# Nanobody changes against a DUF2190 family protein

The target was a DUF2190 family protein from Chitinophagaceae, possibly a single domain of it. Its site was a valine-rich stretch of strands and loops with a few charged side chains.

Target sequence: MLNQIQSGYSLQLAAPADGVVGGQMYGVGNFIGVVVADAAEGEQFTLVIKGAFDAVKKKAGEAWSQGDALYYSADDGLTKTAGADPVLPLAGYAYADAASADVVGSILLK

Starting nanobody: DVQLQASGGGSVQAGGSLRLSCVASQNGIFRYYAGWYRQVPGSQRERVALIVDKDISYAGSVEGRFTISRDNAKNSIYLQMNNLKPEDSAVYYCRAKSYNSYWGQGTQVTVSS

Computed backbone of the complex, before any changes:
Amino acid sequence: MLNQIQSGYSLQLAAPADGVVGGQMYGVGNFIGVVVADAAEGEQFTLVIKGAFDAVKKKAGEAWSQGDALYYSADDGLTKTAGADPVLPLAGYAYADAASADVVGSILLK
Amino acid sequence: DVQLQASGGGSVQAGGSLRLSCVASQNGIFRYYAGWYRQVPGSQRERVALIVDKDISYAGSVEGRFTISRDNAKNSIYLQMNNLKPEDSAVYYCRAKSYNSYWGQGTQVTVSS
């Protein structure tokens, strides 16, 4: 593996102006994942882009069925609607059902 | 080696109030996900109140009577429990979730009629 940088399950990124909080979802273009630890603006942080995660922010008012495609919105959390203006990037698939009123759900990252 | 310490449990009569506290040993542990759960022996642990990011939700059985709050400066969350009923008797656990999940040791709440 002479040209491998790493396993591809995580990225090292510089934190945005508002920083990042461990446990939150975060997206850069099509890279969508879960932040490992808090980081202030400009600090390096780890974004995990593979695996299944519970307690991820869910857009309230949407019921999820296992396997539903989930799209990332920084403002609303994960949603079943890819939208337009802007078109939201695919984050993964519902790992389990979630009730319409739930504010968190489970995702298997793509 | 993150530790959550729950306190404030005790015995009260129905209609009474209690305030639970949970303190984290490290800064920022409650910034994303903070919650209170309860469990009676032989049953599954039930979610009571939750903060995720800025959104708050309650179990239907406690809505209007319980209030979750978070004080990030004190690394603490609280559960204000008013108008307590005997069915609220349980061990109450606090939870934080960042990348890892952390649980407090529990504090017993007993409500007598």

Numbering runs sequentially along each chain, without an antibody scheme. All structures and outcomes here were predicted computationally, and none was confirmed by experiment.

In the starting model, CDR1 lay against target Val21, Gly23 and Gln24, CDR2 against Val103 and Val104, and CDR3 against Val36, Val48 and Phe53. Salt bridges reached target Asp38, Asp54 and Lys57. Each trial changed the current lead, initially this nanobody, and was compared with it.

## Trial 1: Arg95 to Ser

Arg95 to Ser performed on a par with the current lead in silico and was not kept. This CDR3 arginine had formed a salt bridge with target Asp54, whereas serine made no steady contact. The bridge seemed dispensable, perhaps because binder Lys97 also paired with Asp54.

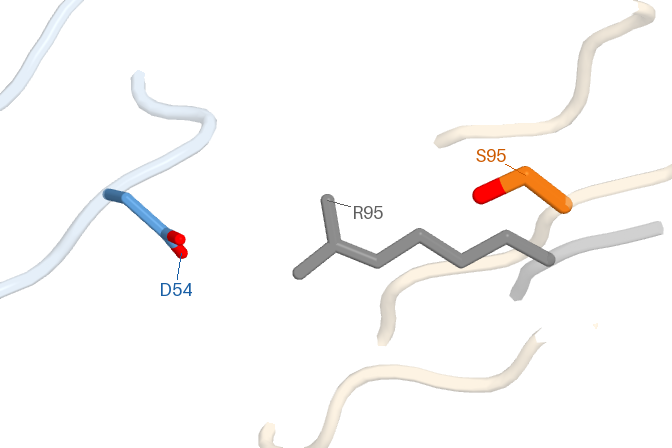
Arg95 to Ser beside target Asp54, with the old side chain gray, the new one orange and target residues blue. The close-ups each come from a single predicted structure, whose polar contacts are dashed; the description keeps to bonds found in a majority of the models.

## Trial 2: Arg31 to Ser

With Arg31 to Ser, the nanobody underperformed in silico. The CDR1 arginine had rested on target Val21 and paired with Asp38, and the variant could not be placed reliably. Serine lacks both reach and charge, so either loss may have mattered.

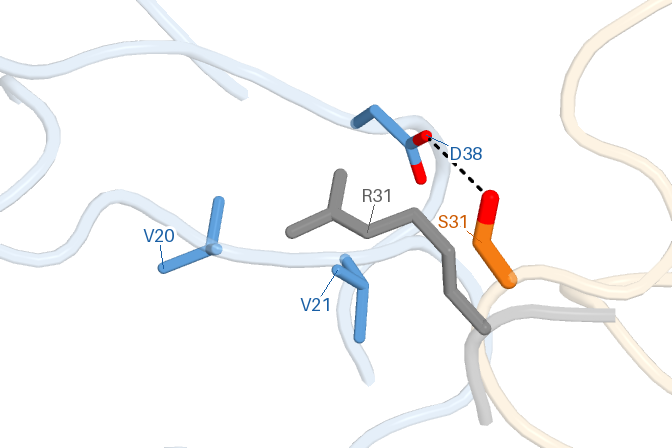
Arg31 to Ser near target Val20, Val21 and Asp38.

## Trial 3: Tyr32 to Glu and Tyr99 to Asn

Together, Tyr32 to Glu and Tyr99 to Asn underperformed badly in silico, leaving the pose uncertain. In CDR1, Tyr32 had covered target Gly23 and Gln24 and hydrogen-bonded to the backbone of Ala55 and Lys57. In CDR3, Tyr99 had lain on target Val36, Val48 and Phe53. Losing both rings probably cost nonpolar packing, though their shares could not be separated.

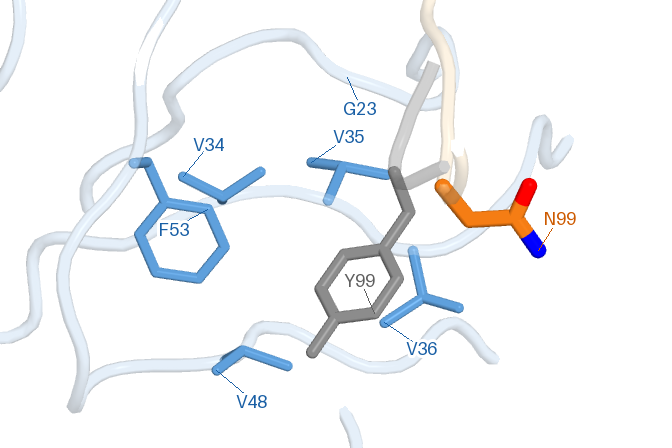
Tyr99 to Asn, overlaid on the earlier pose, near target Val34, Val36, Val48 and Phe53.

## Trial 4: Ser57 to Trp

Ser57 to Trp made no clear difference in silico and was set aside. Both side chains met target Val103 from CDR2, so the large ring found no new partner, while binder Leu50 lost its packing against target Val104.

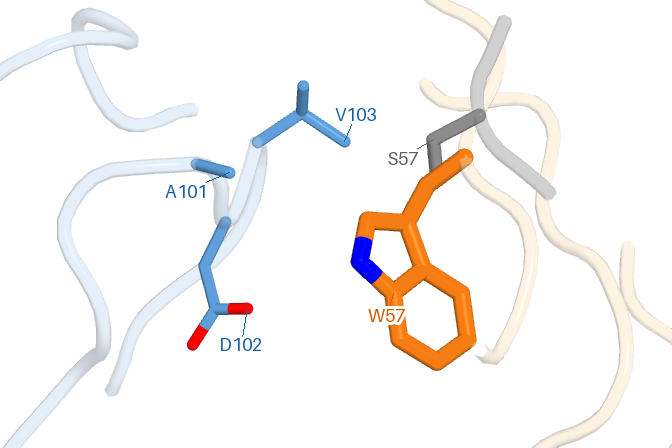
Ser57 to Trp beside target Ala101, Asp102 and Val103.

## Trial 5: Lys97 to Val

Lys97 to Val outperformed the current lead by a wide margin in silico and replaced it. This CDR3 position gave up its salt bridge to target Asp54 but stayed against Ala55. Binder Tyr99 gained target Val34, while binder Leu50 loosened from Val104. A compact nonpolar group probably suited the alanine better than a flexible, charged lysine.

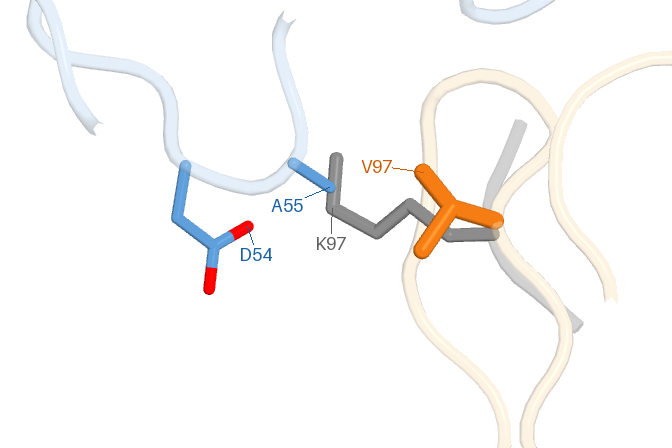
Lys97 to Val beside target Asp54 and Ala55.

## Trial 6: Leu50 to Trp and Ser98 to Asp

Combining Leu50 to Trp with Ser98 to Asp gave a design that greatly underperformed in silico. Tryptophan in CDR2 reached target Val104, which leucine had only grazed. Aspartate in CDR3, like serine, skimmed target Gly22, Gly23 and Val36. Binder Arg31 lost its packing on target Val21. Either the added bulk or an unpaired charge could have been responsible.

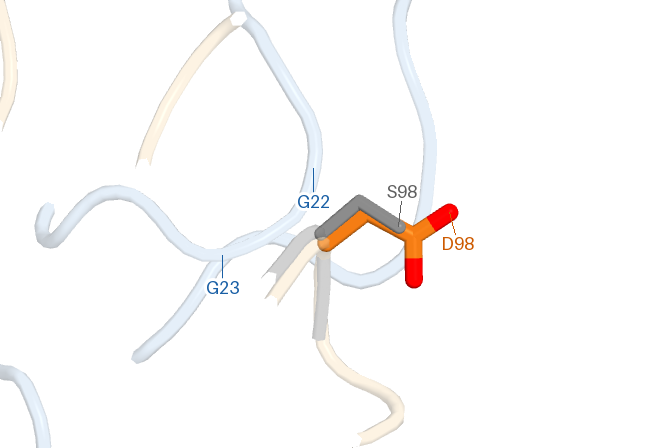
Ser98 to Asp next to target Gly22 and Gly23.

## Trial 7: Gly28 to Phe and Ser98 to Gly

Gly28 to Phe with Ser98 to Gly underperformed severely in silico and yielded no trustworthy pose. Gly28 in CDR1 had only brushed target Asp38, and Ser98 was similarly peripheral. Removing or adding glycine alters backbone freedom, so either loop may have changed shape.

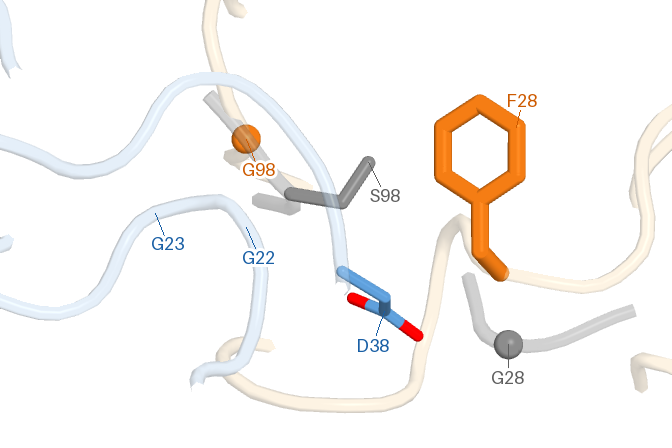
Ser98 to Gly and Gly28 to Phe near target Gly22, Gly23 and Asp38.

## Trial 8: Tyr32 to Asn

In silico, Tyr32 to Asn roughly matched the current lead, which stayed. Asparagine still lay against target Gly23, and it traded tyrosine's backbone hydrogen bonds at Ala55 and Lys57 for bonds at Gly23 and Gln24. A small amide could apparently stand in for the ring here.

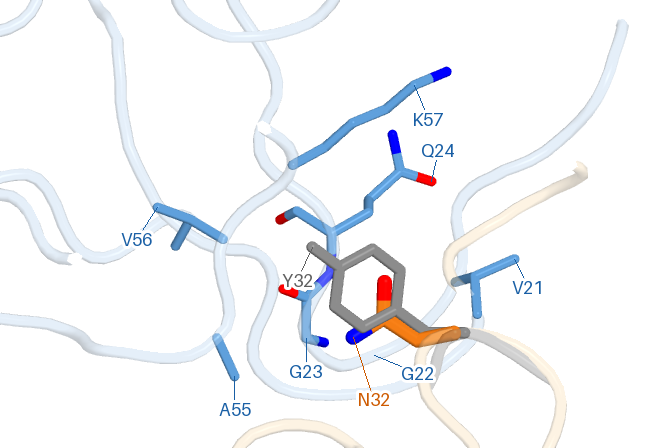
Tyr32 to Asn among target Gly23, Gln24, Ala55 and Lys57.

## Trial 9: Ser57 to Arg

Ser57 to Arg left performance essentially unchanged in silico and was dropped. Arginine leaned on target Val103 as serine had, and its charge found no partner. Extra packing by binder Leu50 and Val52 on target Val104 and Val103 brought no clear benefit.

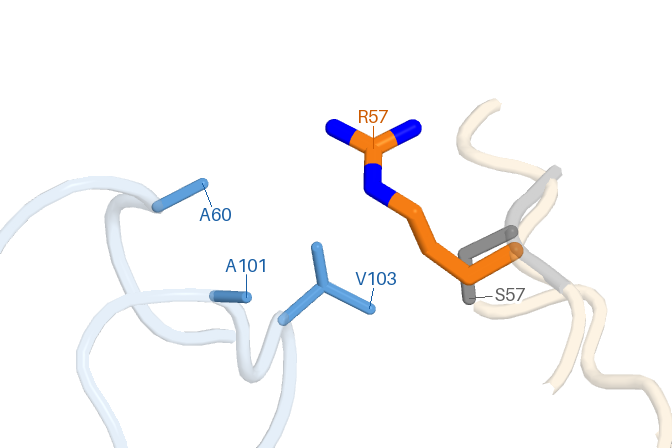
Ser57 to Arg near target Ala60, Ala101 and Val103.

## Trial 10: Leu50 to Ser and Asp53 to Glu

Leu50 to Ser with Asp53 to Glu outperformed the current lead in silico, and both CDR2 changes were carried forward. Position 50 remained marginal, while glutamate preserved the salt bridge to target Lys57. Binder Val52 and framework Arg47 settled against target Val103 as binder Ser57 eased away, and binder Tyr33 left target Ala55. This trial alone could not assign the credit.

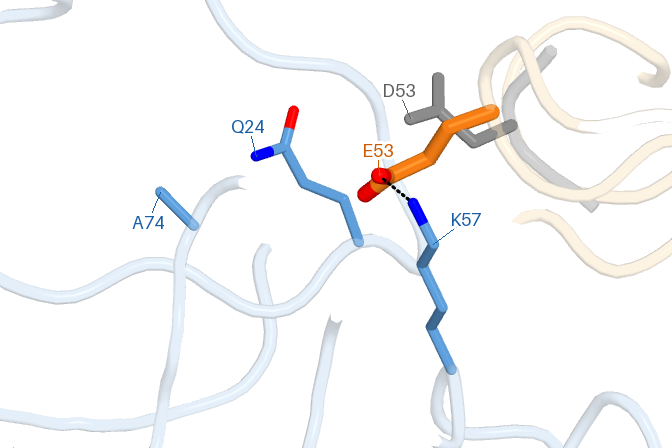
Asp53 to Glu near target Gln24, Lys57 and Ala74.

## Trial 11: Ser57 to Ile

Ser57 to Ile underperformed heavily in silico. Isoleucine pressed against target Val103, which serine now scarcely reached, but binder Arg47 lost its contact there. Tryptophan and arginine had been tolerated in earlier leads, so branching near the backbone or the altered surroundings seemed likelier causes than size alone.

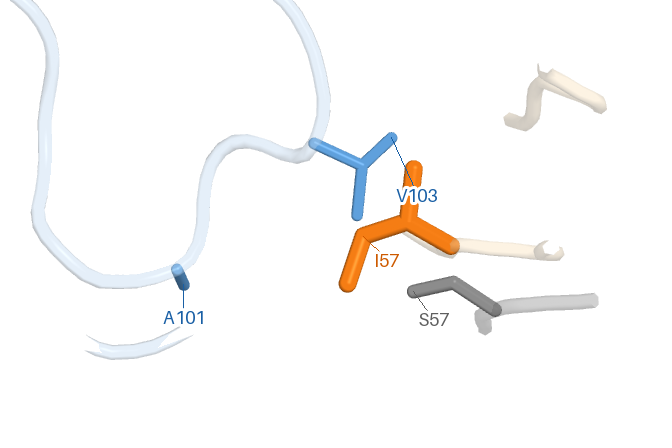
Ser57 to Ile beside target Ala101 and Val103.

## Trial 12: Tyr99 to Gln

The Tyr99 to Gln variant underperformed in silico. Tyrosine had spanned target Val34, Val36 and Phe53, whereas glutamine offered a hydrogen bond to the Val36 backbone. That polar contact apparently could not repay the lost hydrophobic packing.

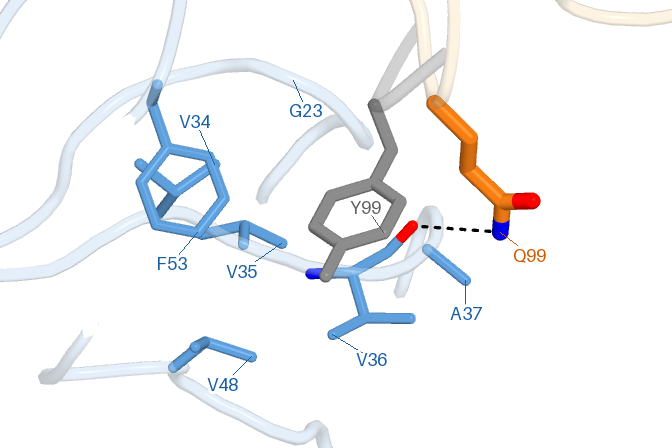
Tyr99 to Gln near target Val34, Val36, Val48 and Phe53.

## Trial 13: Tyr99 to Leu

Tyr99 to Leu also underperformed the current lead in silico. Leucine kept target Val36 but missed Val34 and Phe53, and a new contact between binder Tyr32 and target Val21 did not compensate. The patch seemed to need a ring's breadth as well as nonpolar character.

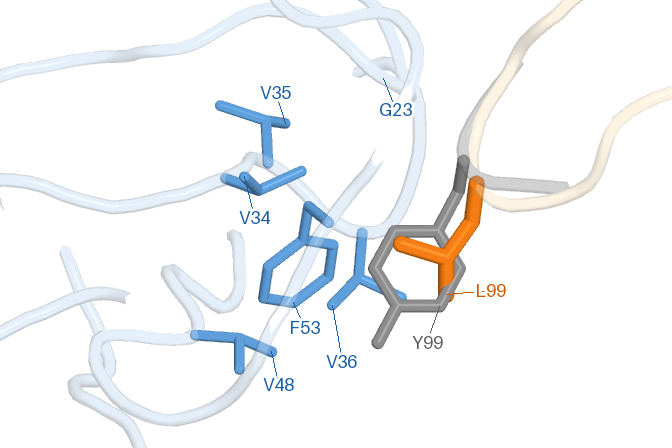
Tyr99 to Leu near target Val34, Val36, Val48 and Phe53.

## Trial 14: Tyr33 to Phe and Val97 to Ser

A design carrying Tyr33 to Phe and Val97 to Ser underperformed in silico. Phenylalanine preserved the CDR1 contact with target Val104, while serine made only glancing contact with target Ala55. The weaker packing was a plausible cause, although the missing tyrosine hydroxyl could not be excluded.

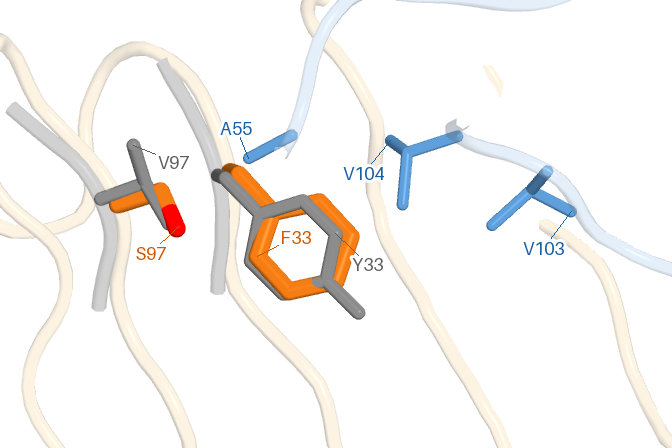
Tyr33 to Phe and Val97 to Ser near target Ala55, Val103 and Val104.

## Trial 15: Val97 to Tyr

Changing Val97 to Tyr made the nanobody underperform in silico. The ring retained target Ala55 and added Gly23, so the wider contact did not help. The position may simply have accommodated a compact side chain better.

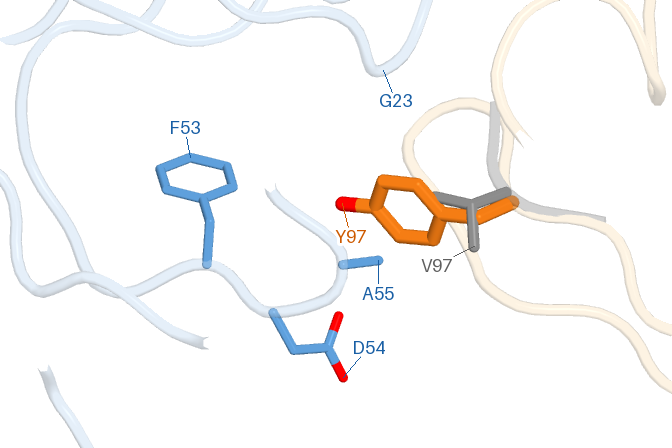
Val97 to Tyr among target Gly23, Phe53, Asp54 and Ala55.

## Trial 16: Glu53 to Asp

Glu53 to Asp, a reversion, underperformed in silico. Both acids paired with target Lys57, so glutamate's extra methylene presumably allowed better geometry. With binder Ser50 held constant, this showed that glutamate itself contributed.

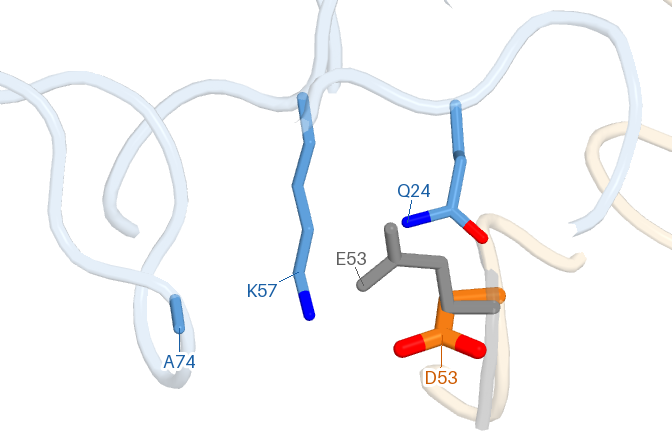
Glu53 to Asp near target Gln24, Lys57 and Ala74.

## Trial 17: Ser57 to Gly

Ser57 to Gly outperformed the current lead in silico and was kept. Glycine, like serine, hardly met target Val103, but the surroundings shifted. Binder Arg47 moved from target Val103 to Val104 and formed a salt bridge with Asp102. Binder Tyr33 regained target Ala55, while binder Asp55 lost a salt bridge to target Lys57. Added room or backbone freedom may have permitted this reseating.

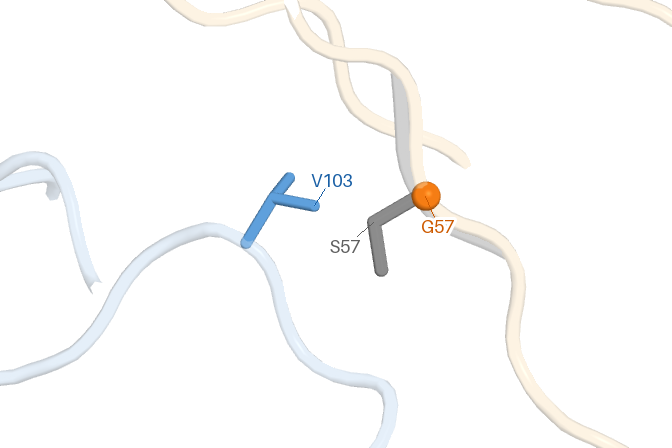
Ser57 to Gly beside target Val103, with the old binder overlaid on the new pose.

## The final design

The best design carried Leu50 to Ser, Asp53 to Glu, Ser57 to Gly and Lys97 to Val. It far outperformed the starting nanobody in silico, with a confidently predicted interface.

Final sequence: DVQLQASGGGSVQAGGSLRLSCVASQNGIFRYYAGWYRQVPGSQRERVASIVEKDIGYAGSVEGRFTISRDNAKNSIYLQMNNLKPEDSAVYYCRAVSYNSYWGQGTQVTVSS

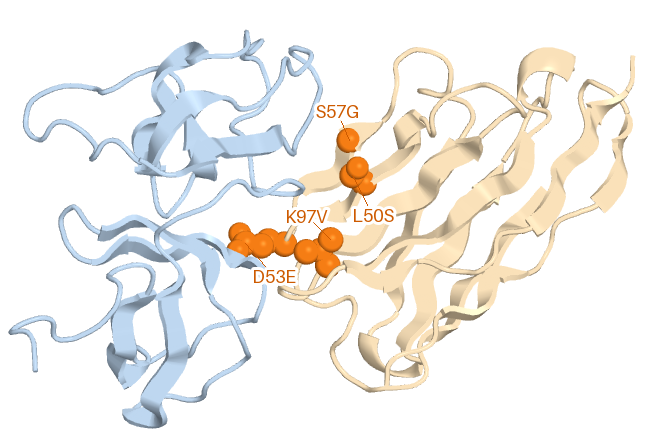
The final complex, with the target pale blue, the binder pale orange and side chains that differ from the start as orange spheres.

## What this target wants

The predictions favored a broad aromatic at binder position 99, covering target Val34, Val36, Val48 and Phe53, and a compact nonpolar residue at 97 against target Ala55. They favored binder Arg31 for target Val21 and Asp38, and glutamate over aspartate at binder 53 for target Lys57. Binder 32 accepted tyrosine or asparagine, both hydrogen-bonding to target backbone.

Around target Asp102, Val103 and Val104, the preferred model had glycine at binder 57, with binder Tyr33, Arg47 and Val52 supplying much of the contact. Salt bridges to target Asp54 appeared individually expendable.

The predictions argued against serine at binder 31, isoleucine at 57, tyrosine at 97, and glutamine or leucine at 99. Changes at binder 28 and 98 warranted caution, although they were tested only in combinations.